Designing a minibinder against a hagfish galectin

The surface this binder covers is a patch of beta strands and neighboring loops on a galectin from Eptatretus burgeri. The binder has 64 residues and lays its second helix across the patch. All structures and outcomes here are model predictions, untested by experiment.

Target sequence: MASLLTVPVPSHYFHILLQNLQPGPCPQDSYVKGTVAERFPLASSRQNILKIVLHEGMQDEETPAHITINVYFFGSLAEEADSTIREADLLALTGFQVTNSPSRKKDGHFHLQLELSKEDHSVVFF

Starting binder: SMSFPEAFERNLREYLSKSEQITRDYLRVLAAGKSDPEDELEYFITLMKRNQRIFADQVAEARQ

Structure prediction before any mutation:
Amino acid sequence: MASLLTVPVPSHYFHILLQNLQPGPCPQDSYVKGTVAERFPLASSRQNILKIVLHEGMQDEETPAHITINVYFFGSLAEEADSTIREADLLALTGFQVTNSPSRKKDGHFHLQLELSKEDHSVVFF
Amino acid sequence: SMSFPEAFERNLREYLSKSEQITRDYLRVLAAGKSDPEDELEYFITLMKRNQRIFADQVAEARQ
């Protein structure tokens, strides 16, 4: 099954705000969304890994909540994401794992991070 | 089908082999000095944690 789809996330999926994420697997029929704020070069290790930063902004608030989160892609999904995802793209992500970010103190991003792989049946919607 | 002790040994060997590979790649990249060391540490920690999760999942599957 394709893991990067140029179609909207299915209309019955529930949109989870980043502030409400919990460690562990993505809940069924759920997604997060955000804009690609930064792309990092595909790592040269034998196990491919791609990092991006997603930005989730809140509209229509007096004090807009702007959360940036580190997102990692592994293996062949990392290669596909590297060739497909561009800065400023609006993405919806599903099937991810949520873990604590080891880089939180230094980059100022959210304390949780997202991890996507074909093994976890992760899907990206554009 | 494979017994649990056989499956566990295979999964453990795979886990150890991948952990060694991740570590050697990390040390090699640090020694080359061409990457941001903090980025490389972040990648290393993320990969090691993922390898542990995969192993734990494989063990849980084999116990079924």
């Amino acid at each position: 099954m394709a893991s990067l789809l140029t179609v909207p996330v299915p209309s019955h999926y529930f949109h989870i705000l980043l502030q409400n994420l919990q460690p562990g697997p993505c809940p069924q029929d759920s997604y997060v969304k955000g804009t690609v704020a930064e792309r990092f070069p595909l790592a040269s290790s034998r196990q491919n890994i791609l990092k991006i930063v997603l930005h989730e902004g809140m509209q229509d608030e007096e004090t807009p909540a702007h959360i940036t989160i580190n997102v990692y892609f592994f293996g062949s999904l990392a290669e596909e994401a590297d060739s497909t995802i561009r800065e400023a793209d609006l993405l919806a992500l599903t099937g991810f794992q949520v873990t604590n970010s080891p880089s939180r103190k230094k980059d100022g991003h959210f304390h949780l991070q997202l991890e996507l792989s074909k093994e976890d049946h992760s899907v990206v919607f554009f | 089908s494979m017994s649990f002790p056989e499956a566990f040994e295979r999964n453990l060997r795979e886990y150890l082999s991948k952990s060694e590979q991740i570590t050697r790649d990390y040390l090699r990249v640090l020694a080359a000095g061409k990457s941001d060391p903090e980025d490389e540490l972040e990648y290393f920690i993320t990969l090691m944690k993922r390898n542990q999760r995969i192993f734990a999942d494989q063990v849980a599957e084999a116990r079924q």

Each variant is compared with the current lead, at first the starting binder.

The first edit is L47V, in the second helix, where the binder's Leu47 rests against the target's Gln47, Ile49 and Phe74. Does it undermine what the lead does well? Yes, predicted binding weakens. Valine keeps only the Ile49 contact, probably because it is too short to reach the others.

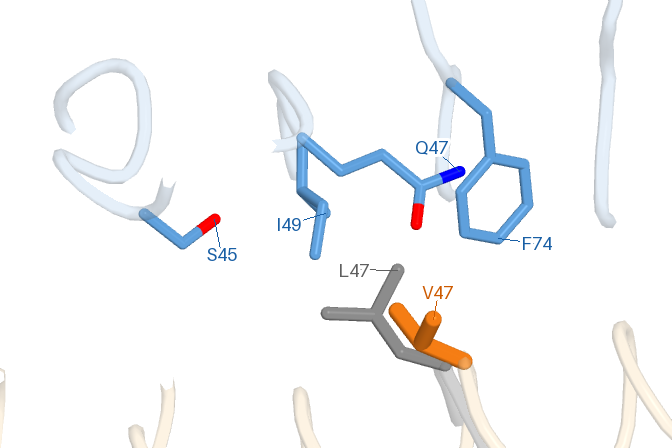
L47V near the target's Gln47, Ile49 and Phe74, with the old side chain gray, the new one orange and target residues blue. Throughout, dashed lines are the polar contacts of just the one model drawn; only those that persist from model to model count as bonds in the text.

The binder's Glu42, in the same helix, forms a salt bridge with the target's Lys51 and hydrogen bonds with Tyr72 and Ser103. Does E42K bind more tightly or more loosely? Far more loosely, the model predicts. Lysine touches Ser103 and pairs with the target's Asp107, but loses Lys51 and Tyr72. A positive charge so near Lys51 is probably unwelcome.

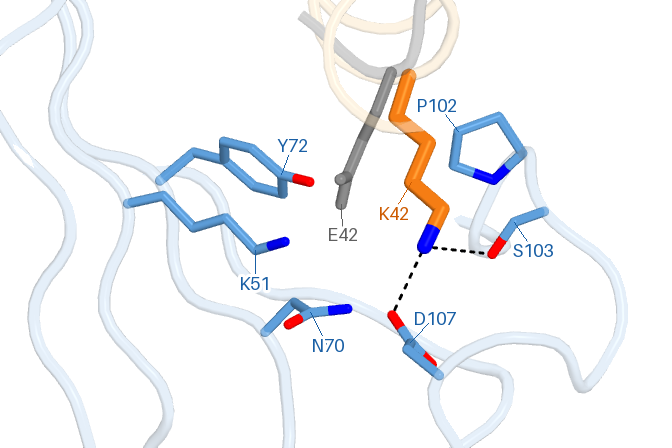
E42K near the target's Lys51, Tyr72, Ser103 and Asp107.

In the binder's first helix, Val29 has no lasting contact with the target. What is the verdict on V29I? Neutral: predicted binding is about unchanged. Isoleucine reaches the target's Ser45 and Arg46, and the binder's Glu40 pairs with Arg46, but its Tyr43 loses touch with the target's Lys51. Gains and losses may cancel, and the lead stays.

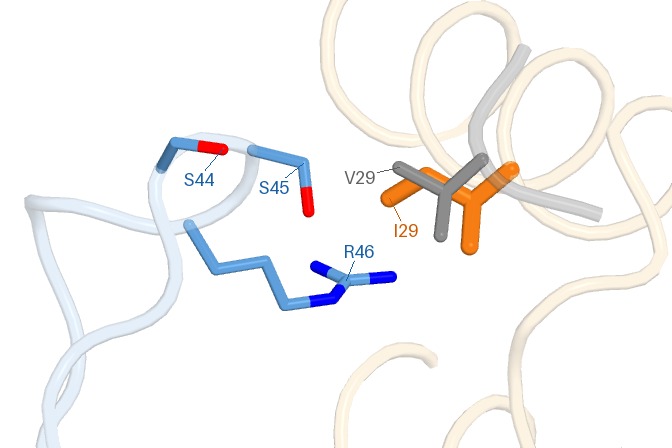
V29I near the target's Ser45 and Arg46.

The binder's Thr46, midway along the second helix, lies against the target's Tyr72 and Phe74 and hydrogen bonds to Gln113. Is T46Y affinity-enhancing, affinity-reducing or neutral? It is predicted to be strongly affinity-reducing. The model finds no reliable bound arrangement, which suggests that the ring cannot fit the space threonine occupies.

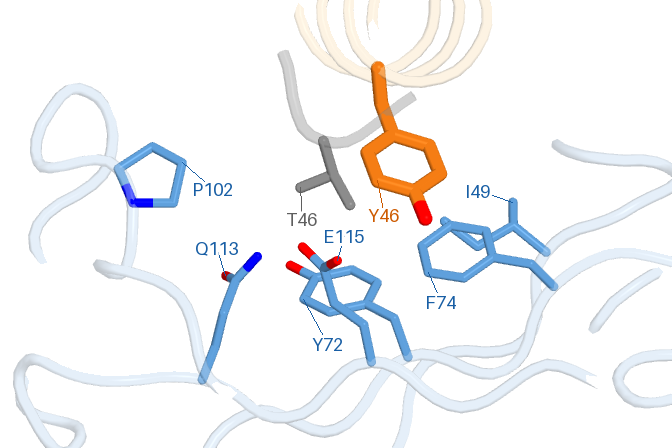
T46Y near the target's Tyr72, Phe74 and Gln113.

T46L replaces the same threonine, with its aromatic contacts and hydrogen bond. Would this variant lose grip? Yes, its predicted grip loosens. Leucine still meets the target's Tyr72 and Phe74 but cannot bond to Gln113. The binder's Tyr43, Ile45 and Lys49 all lose contacts, although its Arg53 gains a salt bridge with the target's Glu115. The extra bulk may nudge the helix out of place.

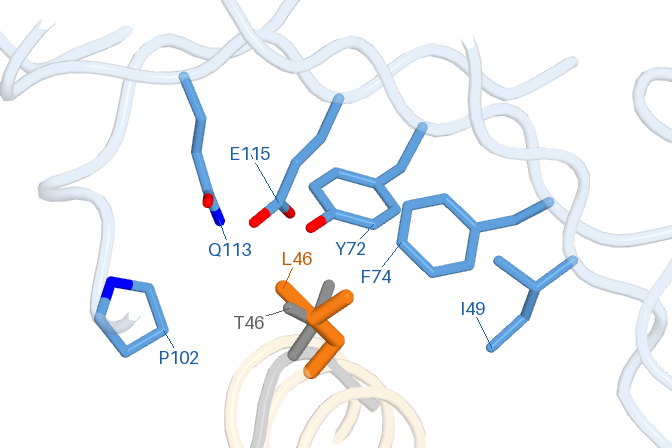
T46L near the target's Tyr72, Phe74 and Gln113.

One turn along, the binder's Arg50 touches the target's Phe74, hydrogen bonds to Ser117 and forms salt bridges with Glu119 and Asp120. Does R50F undermine the lead? No, it builds on it, with stronger predicted binding. Phenylalanine sits against Phe74 and Ser117, while the binder's Ile54 gains contact with the target's Glu119 and its Glu40 pairs with Arg46. Covering an aromatic surface seems worth more here than salt bridges, which compete with water. This variant becomes the current lead.

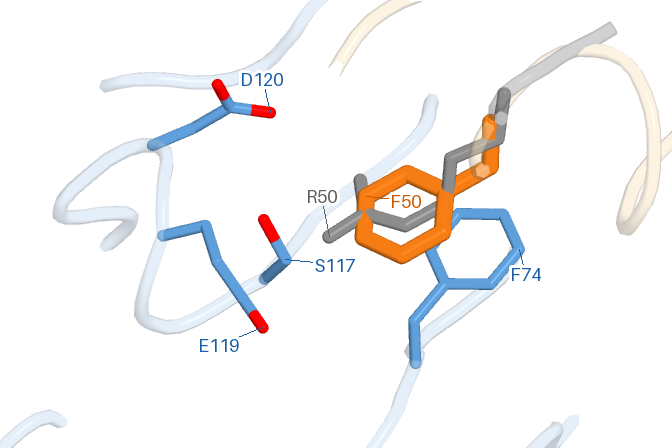
R50F near the target's Phe74, Ser117, Glu119 and Asp120.

In this lead, the binder's Glu42 engages the target's Lys51 and Tyr72. Does E42D bind more tightly or more loosely? More tightly, by prediction. Aspartate leaves both partners to nestle against the target's Pro102 and Ser103, hydrogen bonding to the serine, and the binder's Glu38 and Asp39 pick up the target's Lys106. The shorter acid may let the helix settle against this loop. E42D joins R50F in the lead.

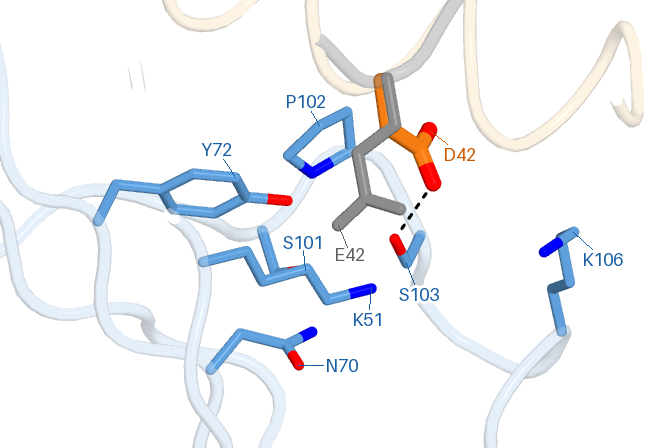
E42D near the target's Lys51, Tyr72, Pro102 and Ser103.

The binder's Asn11, in the first helix, makes no persistent target contact. What is the verdict on N11A? Neutral, with computed binding much the same. Alanine makes none either, as suits a position away from the interface, and the edit is not kept.

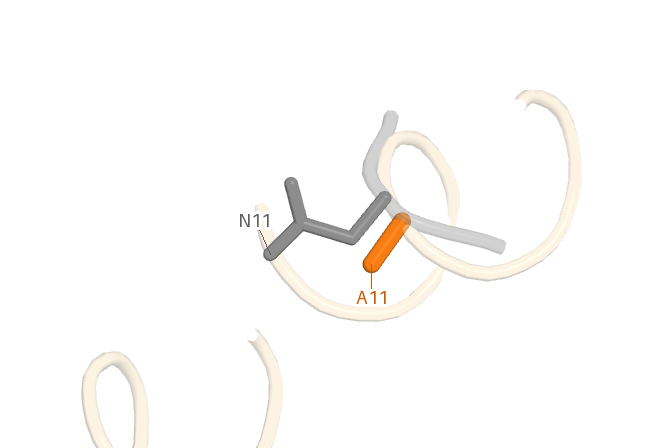
N11A, with no target residue near enough to draw.

The binder's Phe50 lies against the target's Phe74 and Ser117. Does F50S enhance affinity, reduce it or leave it alone? Predicted affinity falls sharply, and no dependable complex emerges. Arginine and phenylalanine both reach Phe74, whereas little serine probably leaves a gap.

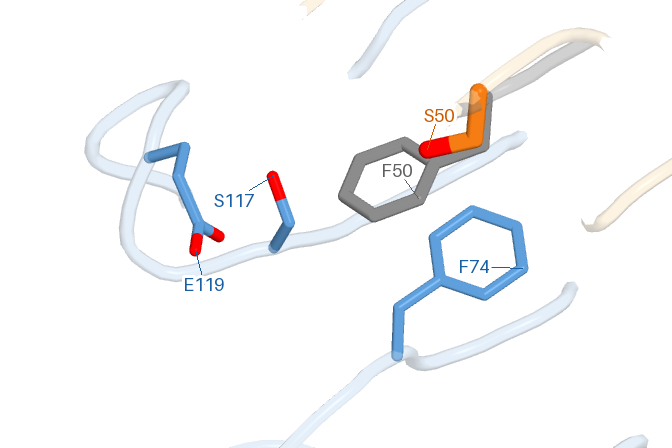
F50S near the target's Phe74, Ser117 and Glu119.

Lys34, in the loop between the binder's helices, has no regular partner on the target. Would K34E lose grip? No, its modelled grip stays about the same. Glutamate finds no partner either. Nearby, the binder's Asp36 and Asp39 pair with the target's Lys105 while its Glu38 and Asp39 let go of Lys106, apparently an even trade. The lead stands.

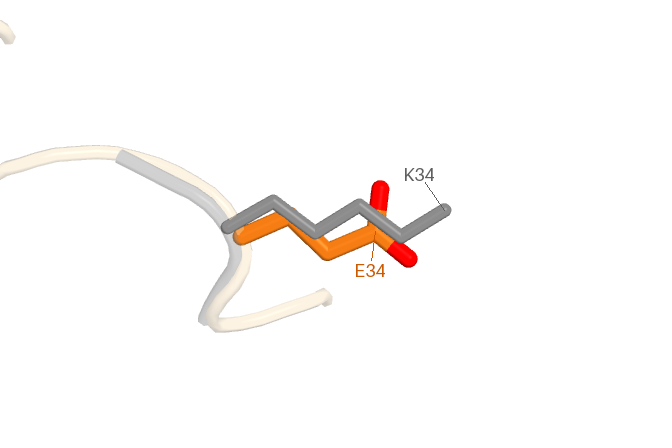
K34E, with no target residue close enough to show.

In the same binder loop, Asp36 forms a salt bridge with the target's Lys106. Does D36Q undermine the lead? Yes, severely, according to the model, which can no longer place the binder with confidence. Neutral glutamine cannot form that salt bridge. Aspartate may also help cap the start of the second helix, though the contacts do not establish this.

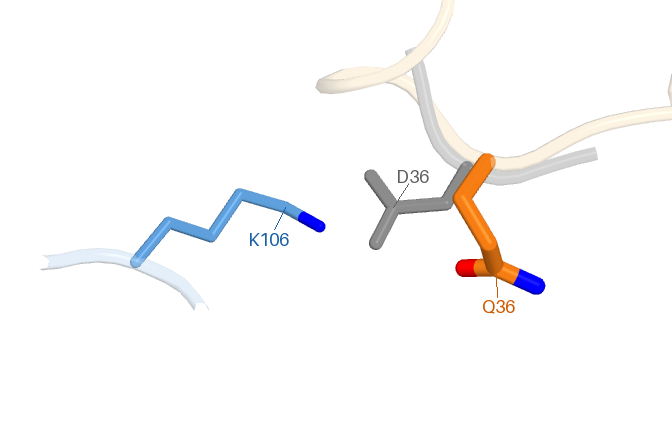
D36Q laid onto the lead's pose, near the target's Lys106.

The binder's Thr46 now touches the target's Ile49, Tyr72 and Phe74 and still bonds to Gln113. Does T46V bind more tightly or more loosely? Neither; it is expected to bind about as well. Valine contacts Tyr72, Phe74 and Pro102 without the hydrogen bond, and some binder contacts with the target's Ser103 and Lys106 lapse. Since valine matches threonine's shape, while leucine and tyrosine are larger, size seems to matter more than the hydroxyl. The lead keeps threonine.

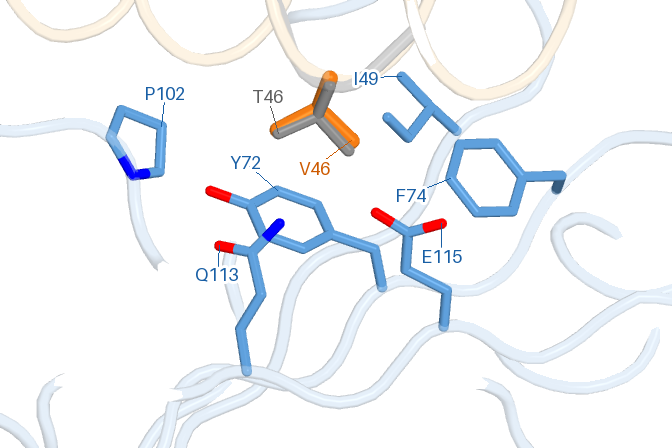
T46V near the target's Tyr72, Phe74, Pro102 and Gln113.

Tyr26, in the binder's first helix, forms no sustained target contact. What is the verdict on Y26F? Neutral, as predicted binding hardly moves. Phenylalanine also stays clear of the target, so the hydroxyl seems dispensable. The edit is not carried forward.

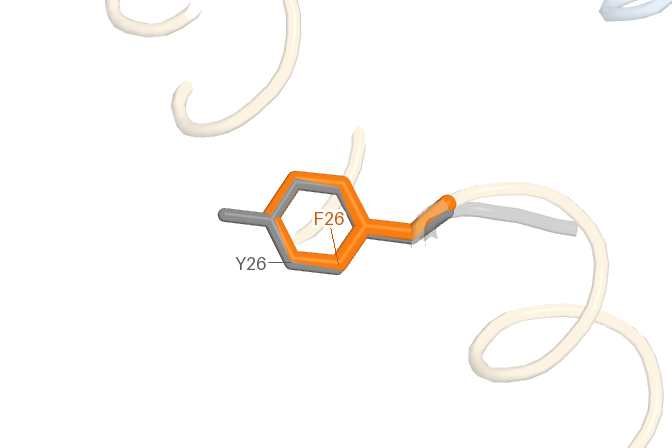
Y26F, with no target residue within drawing range.

The binder's Tyr43, in the second helix, spans the target's Arg46, Ile49, Lys51 and Tyr72 and hydrogen bonds to Arg46. Is Y43D affinity-enhancing, affinity-reducing or neutral? Affinity-reducing, the model says. Aspartate forms salt bridges with Arg46 and Lys51 and bonds to Tyr72, but gives up Ile49, and the binder's Asp42, Thr46 and Lys49 lose contacts too. Matching charges apparently cannot replace the ring's broad surface.

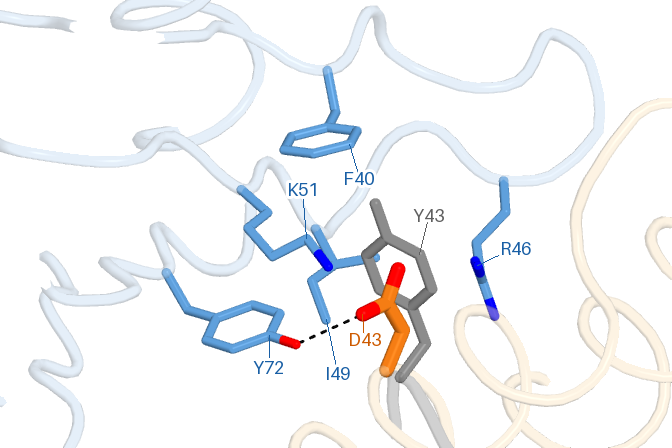
Y43D near the target's Arg46, Ile49, Lys51 and Tyr72.

Back in the first helix, the binder's Val29 now just grazes the target's Ser45. Would V29L lose grip? No, its predicted grip tightens. Leucine leans on the target's Arg46, while the binder's Asp39 switches from the target's Lys106 to Lys105 and its Glu38 leaves Lys106. Isoleucine also reached Arg46, in an earlier lead, without benefit, so contact alone does not explain the gain; leucine's shape or greater preference for helices may help. V29L enters the lead.

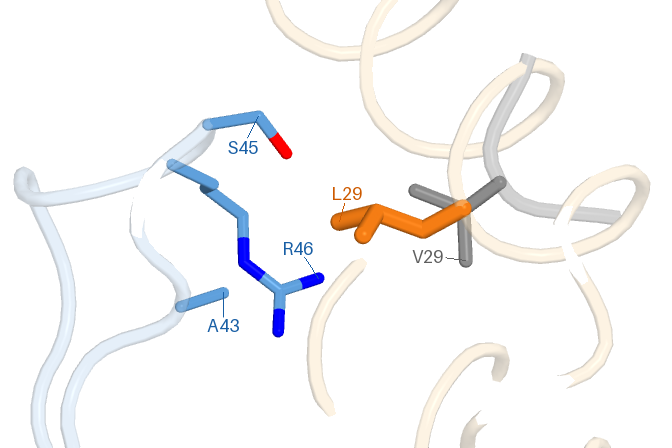
V29L near the target's Ala43, Ser45 and Arg46.

The binder's Asp39, early in the second helix, pairs with the target's Lys105. Does D39R undermine the lead? Yes, predicted binding is far weaker, with no trustworthy bound structure. Arginine probably turns attraction into repulsion beside the target's lysines, so aspartate stays.

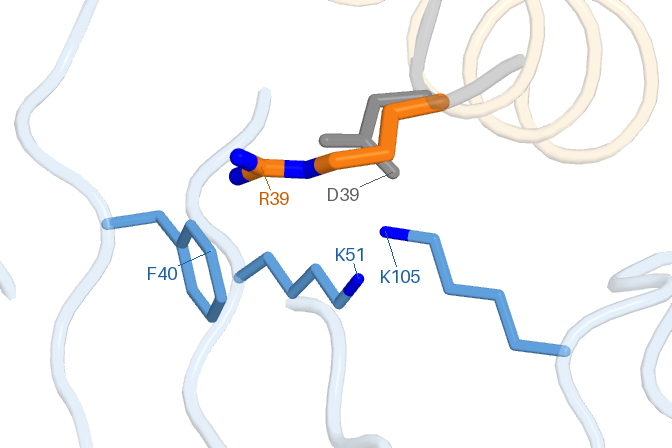
D39R laid onto the lead's pose, near the target's Phe40, Lys51 and Lys105.

The best design overall carries V29L+E42D+R50F. It is predicted to bind far better than the starting binder, with a confidently modelled interface.

Final binder: SMSFPEAFERNLREYLSKSEQITRDYLRLLAAGKSDPEDELDYFITLMKFNQRIFADQVAEARQ

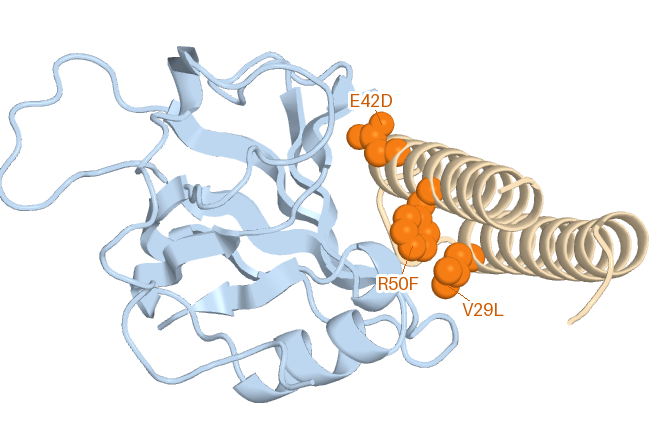
The final complex, with the target pale blue, the binder pale orange and side chains that differ from the start as orange spheres.

The predictions favor a helix that fits closely over the target's Ile49, Tyr72 and Phe74. On the binder, that means a broad ring such as tyrosine at 43, a small branched threonine or valine at 46, leucine at 47 and phenylalanine at 50. Leucine at 29 adds support against the target's Arg46.

Beside this core, the predictions favor acids: aspartates at binder positions 36 and 39 facing the target's Lys105 and Lys106, and a short aspartate at 42 against its Pro102 and Ser103. They disfavor extra bulk at binder position 46, smaller side chains at 43, 47 or 50, loss of the charge at 36, and positive charge at 39 or 42.